Side-chain edits in a minibinder against a GntR family regulator

The starting design is a 68-residue minibinder that lays three strands and nearby loops against a mostly helical site on a GntR family transcriptional regulator from Gammaproteobacteria. The target sequence may represent a single domain.

Target: MDIHLNQNDGVPVYLQIINQVKHLVSSKRLVTDQELPAIRVLAEQILVNPNTVARAYRELEIAGWLYKKRGAGTFVSGKASPLSDSERNRIIDEKIKGLLAEARQMDISITSLINRLKELSLKK

Starting design: MPEEYYFEKPEDEPHEEMDRLARALFEYYKERTGSPFLVFYFELDGKWYIPVYDLDADDYLFLEEVEL

A model of the two together, with the target as the first chain:
Amino acid sequence: MDIHLNQNDGVPVYLQIINQVKHLVSSKRLVTDQELPAIRVLAEQILVNPNTVARAYRELEIAGWLYKKRGAGTFVSGKASPLSDSERNRIIDEKIKGLLAEARQMDISITSLINRLKELSLKK
Amino acid sequence: MPEEYYFEKPEDEPHEEMDRLARALFEYYKERTGSPFLVFYFELDGKWYIPVYDLDADDYLFLEEVEL
């Protein structure tokens, strides 16, 4: 399972893990009933404290994306839904916050950022 | 030397009463499990959670919501 942590975007690590797992499930890179790495294993792979991974897995379980099978590990739930509007906004807002912080350090105005976004959106 | 308990402060919300509960759970499980374990807490959607997790078994020792 490929998790890419971004230390410079201002998003808490546990939330980065949550968002990337949701993306992997939604894109079918993780399929229903597929087993995720144990908390200790993932924490070693991505060099974070086990608490951070454990929180991410627990929040995903509470939200219905994962389920715990006693004595066997953590698995993708077949009841995972498409991202809600609020979840999409939460993900995007965290990325925008990071972008605004970097722009402030580089003296890039909000007007300039908006123009850059418009131009980049047309390149695709 | 395996860590039997560790406690990472939530990134944005230390909580005095949850800290006390976490310490109590640590002391309880320290004498009852032979495995390294985590005690951690967080708030989600107005509810508090304090799981106790067995790192070797990859399973929960304690899983309750807390009402404050």
């Amino acid at each position: 399972m490929d998790i890419h942590l971004n230390q410079n975007d201002g998003v808490p690590v546990y939330l980065q893990i949550i968002n990337q797992v949701k993306h992997l499930v939604s894109s079918k890179r993780l399929v229903t009933d597929q087993e995720l790495p144990a908390i200790r294993v993932l924490a070693e792979q991505i060099l974070v404290n086990p608490n951070t991974v454990a929180r991410a897995y627990r929040e995903l379980e509470i939200a219905g994306w994962l389920y715990k099978k006693r004595g066997a590990g953590t698995f993708v739930s077949g009841k995972a839904s498409p991202l809600s509007d609020s979840e999409r906004n939460r993900i995007i807002d965290e990325k925008i916050k990071g972008l605004l912080a970097e722009a402030r350090q580089m003296d890039i105005s909000i007007t300039s950022l908006i123009n850059r976004l418009k131009e980049l959106s047309l390149k695709k | 030397m395996p860590e039997e308990y560790y406690f990472e402060k939530p990134e944005d919300e230390p909580h005095e009463e949850m800290d006390r509960l976490a310490r109590a759970l640590f002391e309880y499980y320290k004498e009852r499990t032979g495995s390294p374990f985590l005690v951690f807490y967080f708030e989600l959607d107005g509810k508090w959670y304090i799981p106790v997790y067995d790192l070797d078994a990859d399973d929960y020792l304690f899983l309750e919501e807390v009402e404050l």

All structures here are computer models, and every effect on binding is predicted from them rather than measured.

On the binder's first strand, L38, F40, F42 and L44 follow the target helix from P50 to I62. On its second, Y49 meets target I62 and Y53 meets target I39. On its third, D58 and Y60 engage target K68 and E61, while L63 rests against target R58. From the binder's loops, E8 hydrogen-bonds to target N49 and D56 pairs with target R40. Each candidate is made from the baseline, the best design up to that point, and compared with it. All edits are in the binder.

Candidate 1. Carrying F40N, the binder forms a predicted interaction that roughly matches the baseline's. The first-strand phenylalanine lies against target A54 and R55, whereas the smaller, polar asparagine touches target N51. The ring therefore appears dispensable here. The edit is not retained.

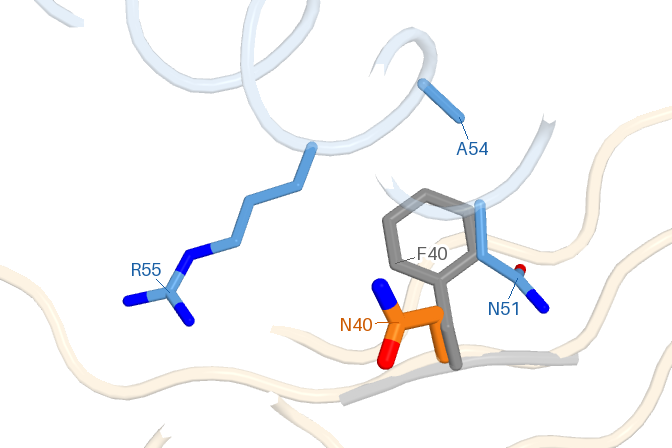
F40N near target N51, A54 and R55, with the old side chain in gray, the new one in orange and target residues in blue. Here and below, any dashes link polar atoms that lie close in one sampled model; a bond that most other predictions lack is treated as absent in the text.

Candidate 2. Introduced together, Y6I, D58L and L63V give a predicted affinity that is severely compromised. No reliable pose emerges. In the baseline, loop residue Y6 touches target N51, L63 touches target R58, and D58 forms a salt bridge with target K68. Leucine cannot supply that charge, a plausible cost, although any of the edits could be responsible.

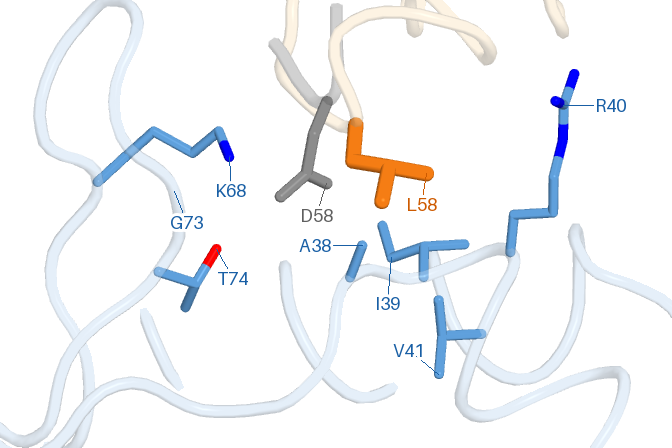
D58L, with the variant laid onto the earlier design's pose, among target A38, I39, R40 and K68.

Candidate 3. One would expect the Y6L, F42Y, L44Q variant to bind far more weakly than the baseline. The model cannot place it with confidence. Binder F42 and L44 normally cover target I62 and neighboring helix residues. Adding a hydroxyl and an amide may suit this partly nonpolar patch poorly, but the loop edit at Y6 cannot be excluded.

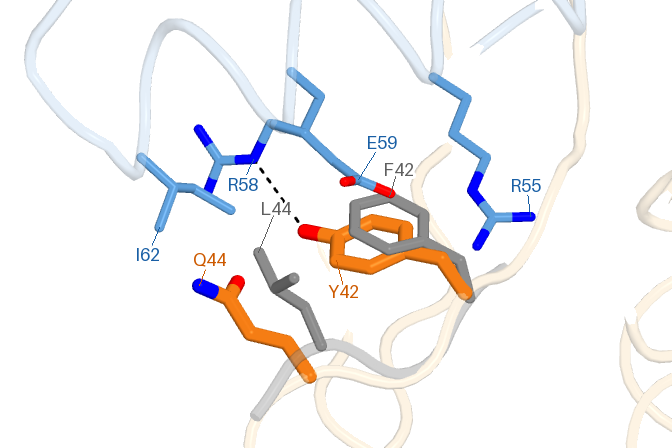
F42Y and L44Q with target R55, R58, E59 and I62.

Candidate 4. Per the model, binding after F7Y, E8K and F42Y moves downward. Loop position 7 has no stable target contact with either ring. Binder K8 still touches target N49 but lacks the glutamate's hydrogen bond. Binder Y42 gains a hydrogen bond to target R58 and leaves E59, while binder Y49 loses target I62 and binder D58 loses its salt bridge. These losses may outweigh the new bond.

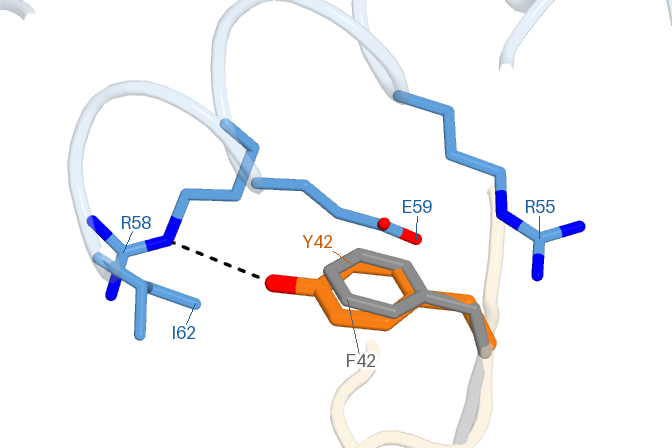
F42Y beside target R55, R58, E59 and I62.

Candidate 5. With E13T, F40N and P51D, the binder forms a predicted interaction stronger than the baseline's. Binder N40 gives up the ring's contacts with target A54 and R55 and hydrogen-bonds to target N51, a natural pairing of amides. Binder Y53 gains a hydrogen bond to target K68. Loop position 13 stays off the target, and second-strand D51, like the proline, only grazes target R58. Replacing proline might favor the strand. F40N alone was neutral, so the gain seems to need at least one of its companions. All three edits enter the baseline.

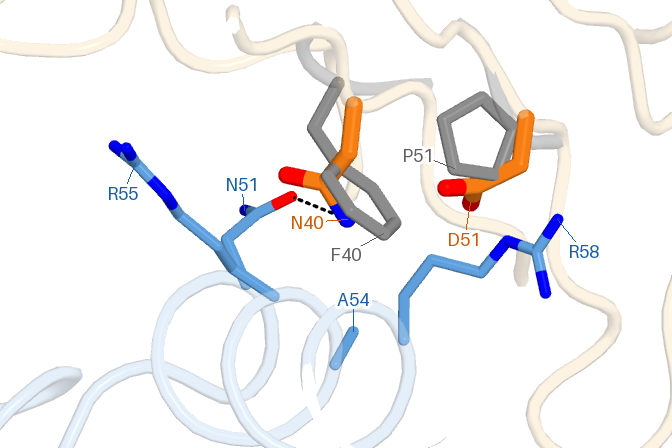
F40N and P51D near target N51, A54, R55 and R58.

Candidate 6. Introduced into the new baseline, N40F and L63D give a lower predicted affinity. The restored ring lies against target A54, R55 and R58 but forfeits the hydrogen bond to target N51. Binder D63 replaces leucine packing with a salt bridge to target R58, and binder D51 pairs with that arginine too. Meanwhile, binder Y60 loses its bond to target E61. Added charge pairing evidently does not ensure a better interface.

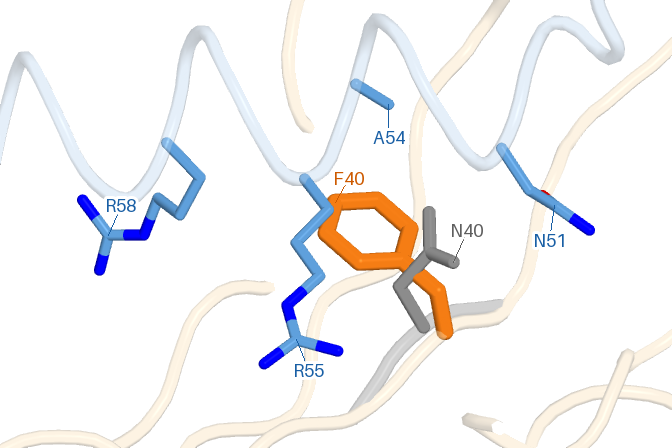
N40F with target N51, A54, R55 and R58.

Candidate 7. The D12H, N40L, F42Y variant is expected to bind more weakly than the baseline. In the binder's loop, D12 hydrogen-bonds to target Y14 and pairs with target R55; histidine holds neither contact. Binder L40 trades the bond to target N51 for packing on A54 and R55, and binder Y42 no longer reaches target E59 or I62. Any of these losses could contribute.

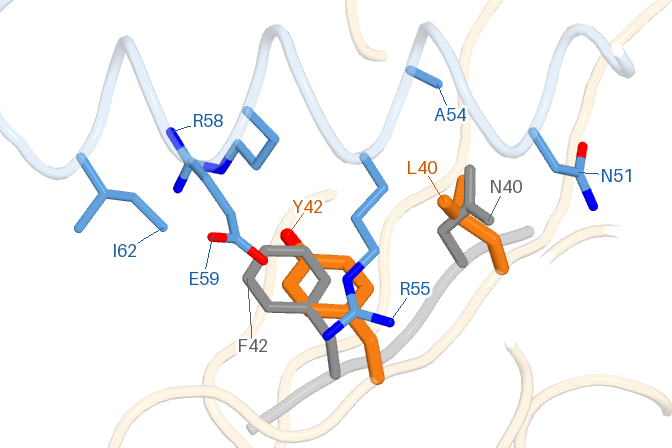
F42Y and N40L along target N51, A54, R55, R58, E59 and I62.

Candidate 8. Modelled binding after L44I, D56G and D58S falls steeply. No dependable pose is found. The edits remove the acids that pair with target R40 and K68 and reshape the side chain lying on target E59 and I62. Losing charge complementarity is a reasonable explanation, though an unproven one.

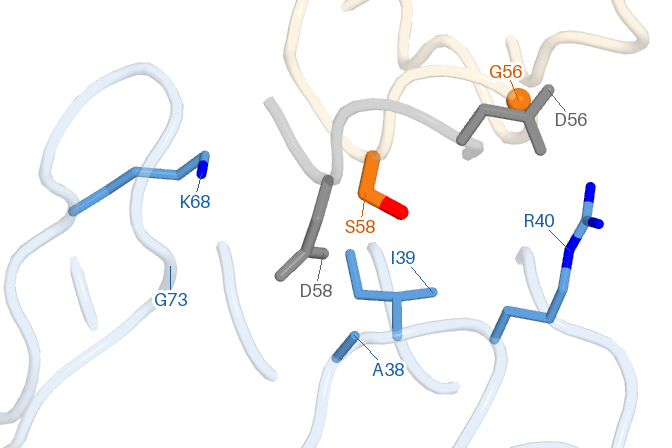
D58S and D56G near target A38, I39, R40 and K68.

Candidate 9. Carrying D12M, D58N and Y60I, the binder forms a far weaker predicted interaction than the baseline. Its placement is uncertain. Asparagine keeps roughly the shape of binder D58 without the charge that suits target K68. Methionine cannot pair with target R55 as binder D12 does, and isoleucine lacks the hydroxyl that binder Y60 offers target E61. Their separate costs are unknown.

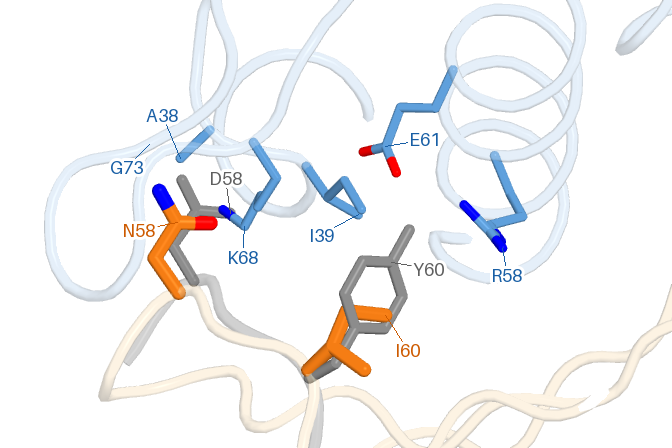
D58N and Y60I, with the variant laid onto the earlier design's pose, near target I39, R58, E61 and K68.

Candidate 10. Introduced alone, Y53V gives an improved predicted affinity. The second-strand valine keeps the contact with target I39 but gives up the tyrosine's packing and hydrogen bond with target K68. Binder L38 gains target A54, while binder L55 and D59 lose packing on target R40 and K68, respectively. These contacts do not readily explain the gain; a compact, strand-favoring residue may simply fit better. Y53V joins the baseline.

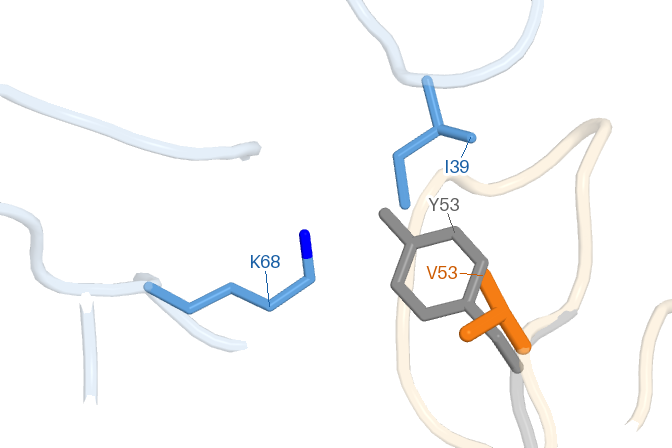
Y53V beside target I39 and K68.

Candidate 11. One would expect the L44V, Y60F variant to bind more weakly than the baseline. The shorter V44 still touches target E59 but no longer reaches I62. Binder F60 lies against target R58 and K68 but, without a hydroxyl, cannot hydrogen-bond to E61. Both edits remove a contact, so the decline cannot be assigned to either.

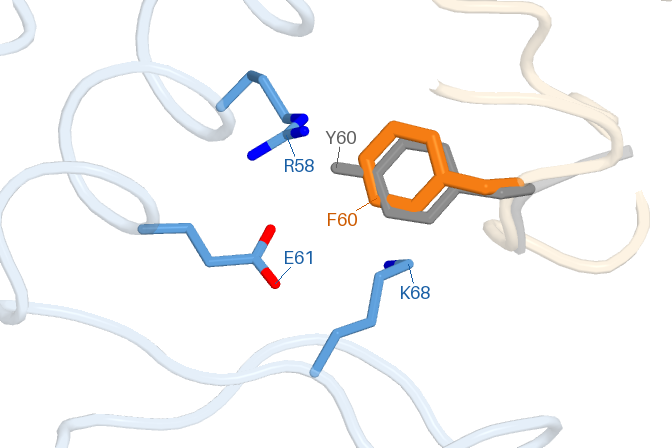
Y60F with target R58, E61 and K68.

Candidate 12. According to the model, binding after Y6P, L44M and D58E drops sharply. Binder P6 loses the tyrosine's marginal contact with target P50 and N51, and M44 keeps target E59 and I62. Binder E58 retains the salt bridge to target K68 but not the backbone hydrogen bond to it. Such modest changes hardly account for the size of the drop. The longer acid may shift the third strand, or proline may distort the loop.

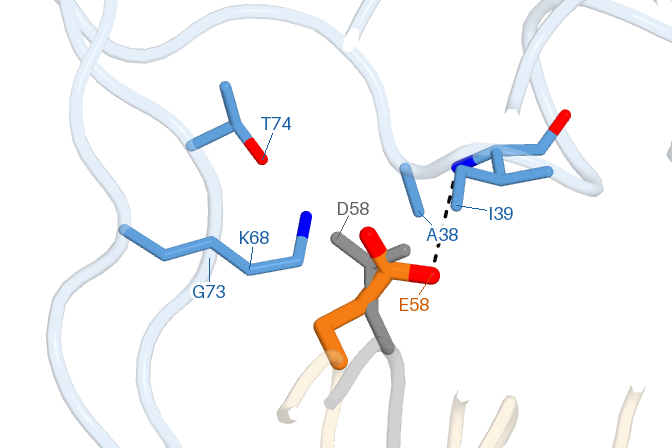
D58E among target A38, I39, K68, G73 and T74.

Candidate 13. With L44A alone, the binder's predicted interaction is weaker than the baseline's. Alanine loses target I62 and scarcely reaches E59, and binder D12 also loses its bond to target Y14. This isolated edit suggests that position 44 needs enough nonpolar length to cover the helix, consistent with the valine in candidate 11.

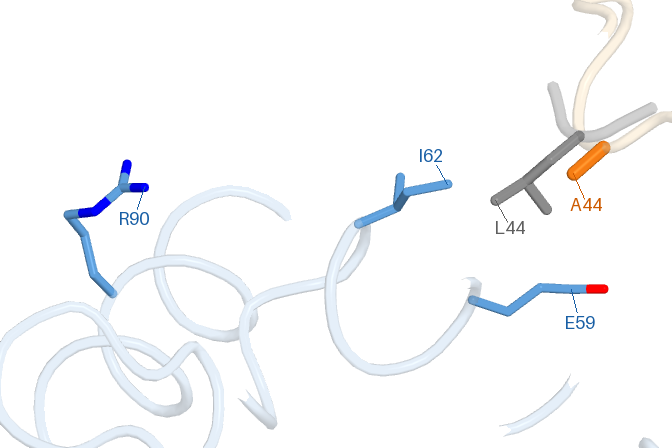
L44A near target E59, I62 and R90.

Candidate 14. Introduced together, E4R and F7R give a predicted affinity that is essentially conserved. Binder E4 pairs with target R40, whereas neither new arginine settles on the target. Binder E8 loses its bond to target N49, binder D12 loses target Y14 and R55, and binder Y60 gains packing on target R58. These loop contacts thus appear expendable. The baseline is unchanged.

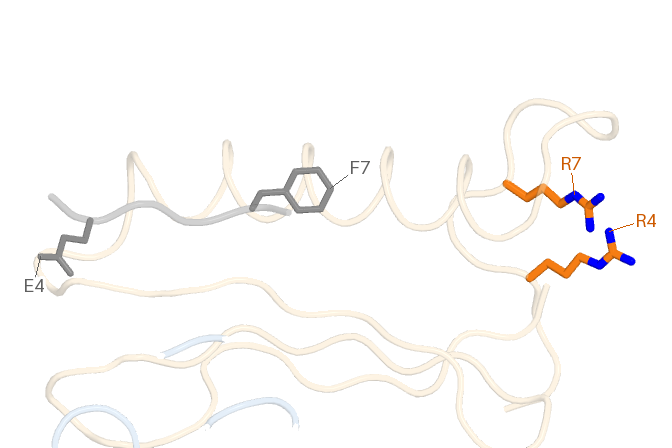
E4R and F7R, with the old binder laid onto the new pose and no target residue close enough to be drawn.

Candidate 15. The E8I, Y60R variant is expected to bind much more weakly than the baseline. Binder I8 exchanges the hydrogen bond to target N49 for contact with target N51. Binder R60 forms a salt bridge with target E61 but loses the ring's packing and brings positive charge close to target R58. Since the N49 bond disappears harmlessly in candidate 14, position 60 is the likelier cause.

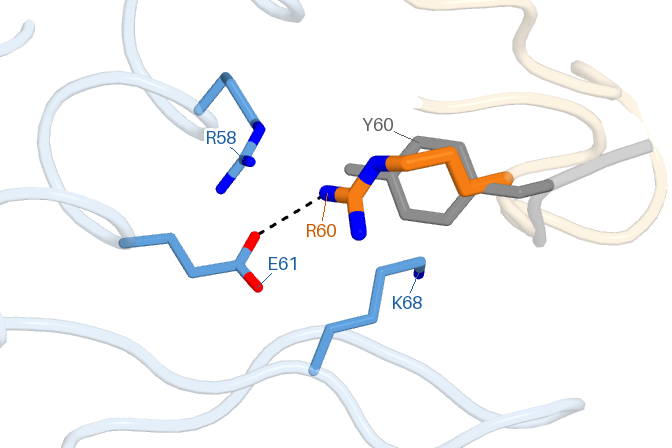
Y60R with target R58, E61 and K68.

Candidate 16. Per the model, binding after P36F and D51N declines. The loop proline rests against target R40, which phenylalanine only brushes. Binder N51 hydrogen-bonds to target R58, which the aspartate hardly touched, but binder V39 loses its backbone bond to target N51 and binder V53 leaves target I39. Either an altered loop or the missing charge could be responsible.

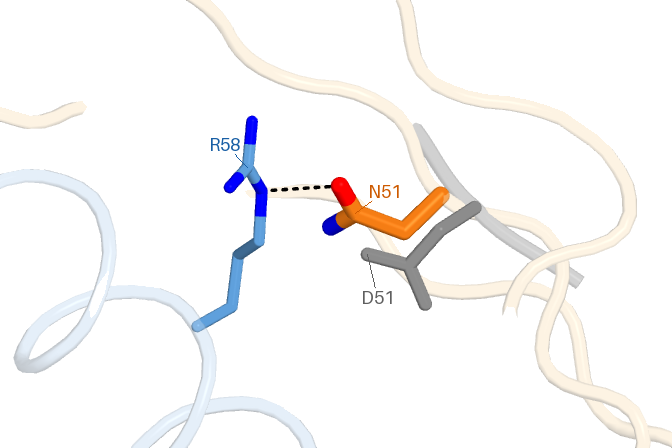
D51N beside target R58.

Candidate 17. Carrying Y60E, the binder forms a predicted interaction far weaker than the baseline's. The glutamate pairs with target R58 but sits near the like-charged E61, and the ring's packing on target E61 and K68 is gone. Binder D58 also loses its salt bridge to K68. This mirrors candidate 15: between a target acid and a target base, either charge meets some repulsion, which a neutral tyrosine presumably avoids.

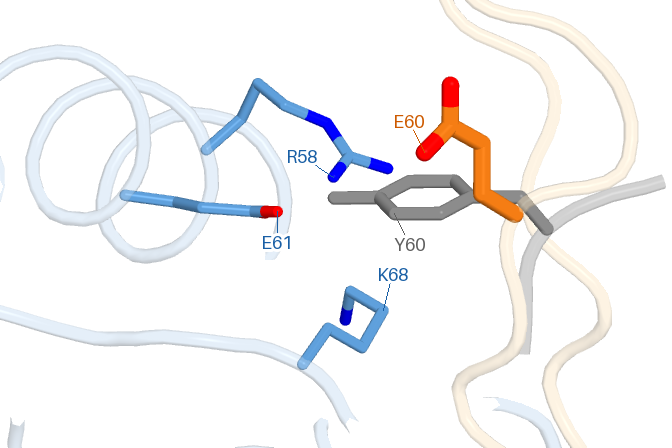
Y60E with target R58, E61 and K68.

Candidate 18. Introduced into the binder, E11V leaves predicted affinity about the same. Neither side chain at this loop position holds a lasting target contact, which fits the outcome, although binder Y60 gains packing on target R58. The edit is not retained.

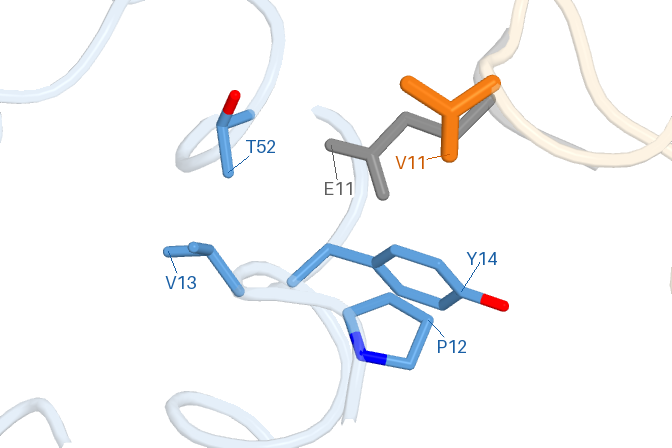
E11V near target P12, V13, Y14 and T52.

Candidate 19. One would expect the M1G, E43Y variant to bind more tightly than the baseline. Position 1 stays off the target, and first-strand position 43 only skims target R55 before and after. Binder D51 gains a salt bridge to target R58, binder Y60 packs against that arginine, and binder V53 leaves target I39. The benefit seems indirect, and the salt bridge is an insufficient explanation because it also appears in several candidates predicted to be weaker. Both edits are retained.

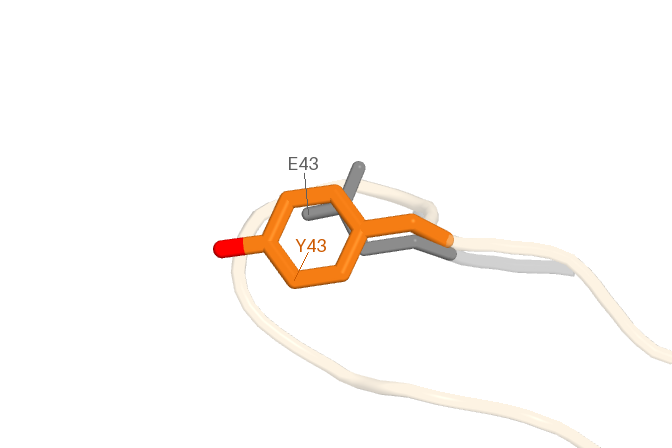
E43Y, with no target residue close enough to be drawn.

Candidate 19 is the best design overall, carrying M1G, E13T, F40N, E43Y, P51D and Y53V. Its interface is modelled with confidence, and its predicted binding is far better than that of the starting design.

Final design: GPEEYYFEKPEDTPHEEMDRLARALFEYYKERTGSPFLVNYFYLDGKWYIDVVDLDADDYLFLEEVEL

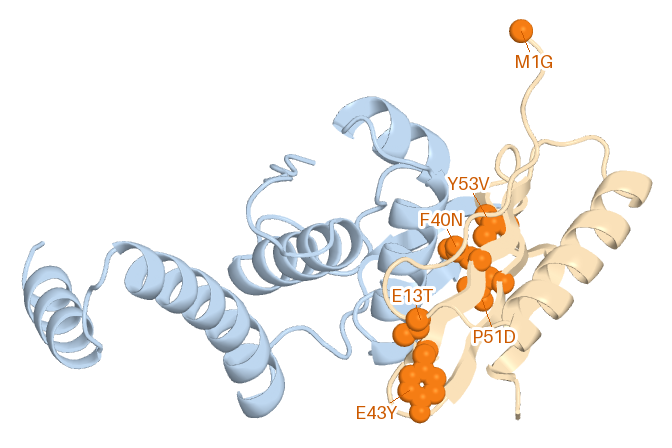
The final complex, with the target in pale blue, the binder in pale orange and side chains that differ from the start as orange spheres.

Against this target, the predictions favor nonpolar cover for the helix around target E59 and I62, supplied by binder F42, L44 and Y49. They also favor tyrosine at binder position 60, packing among target R58 and K68 while hydrogen-bonding to E61. Single edits support L44, Y60 and the compact V53 most directly.

Around this core, the favored design places acids opposite the target's basic residues: binder D58 at K68, D56 at R40 and D51 at R58. Every candidate altering D58 is predicted to be far worse, though each carries other edits. Binder L38 covers target P50 and A54, and binder N40 hydrogen-bonds to target N51, although that asparagine brings no predicted gain alone. Binder loop positions 4, 7 and 11 appear tolerant.

The predictions argue against shortening position 44 or charging position 60 and, less directly, against replacing D58 or adding a hydroxyl at position 42. They give no support to trading established packing for an extra salt bridge.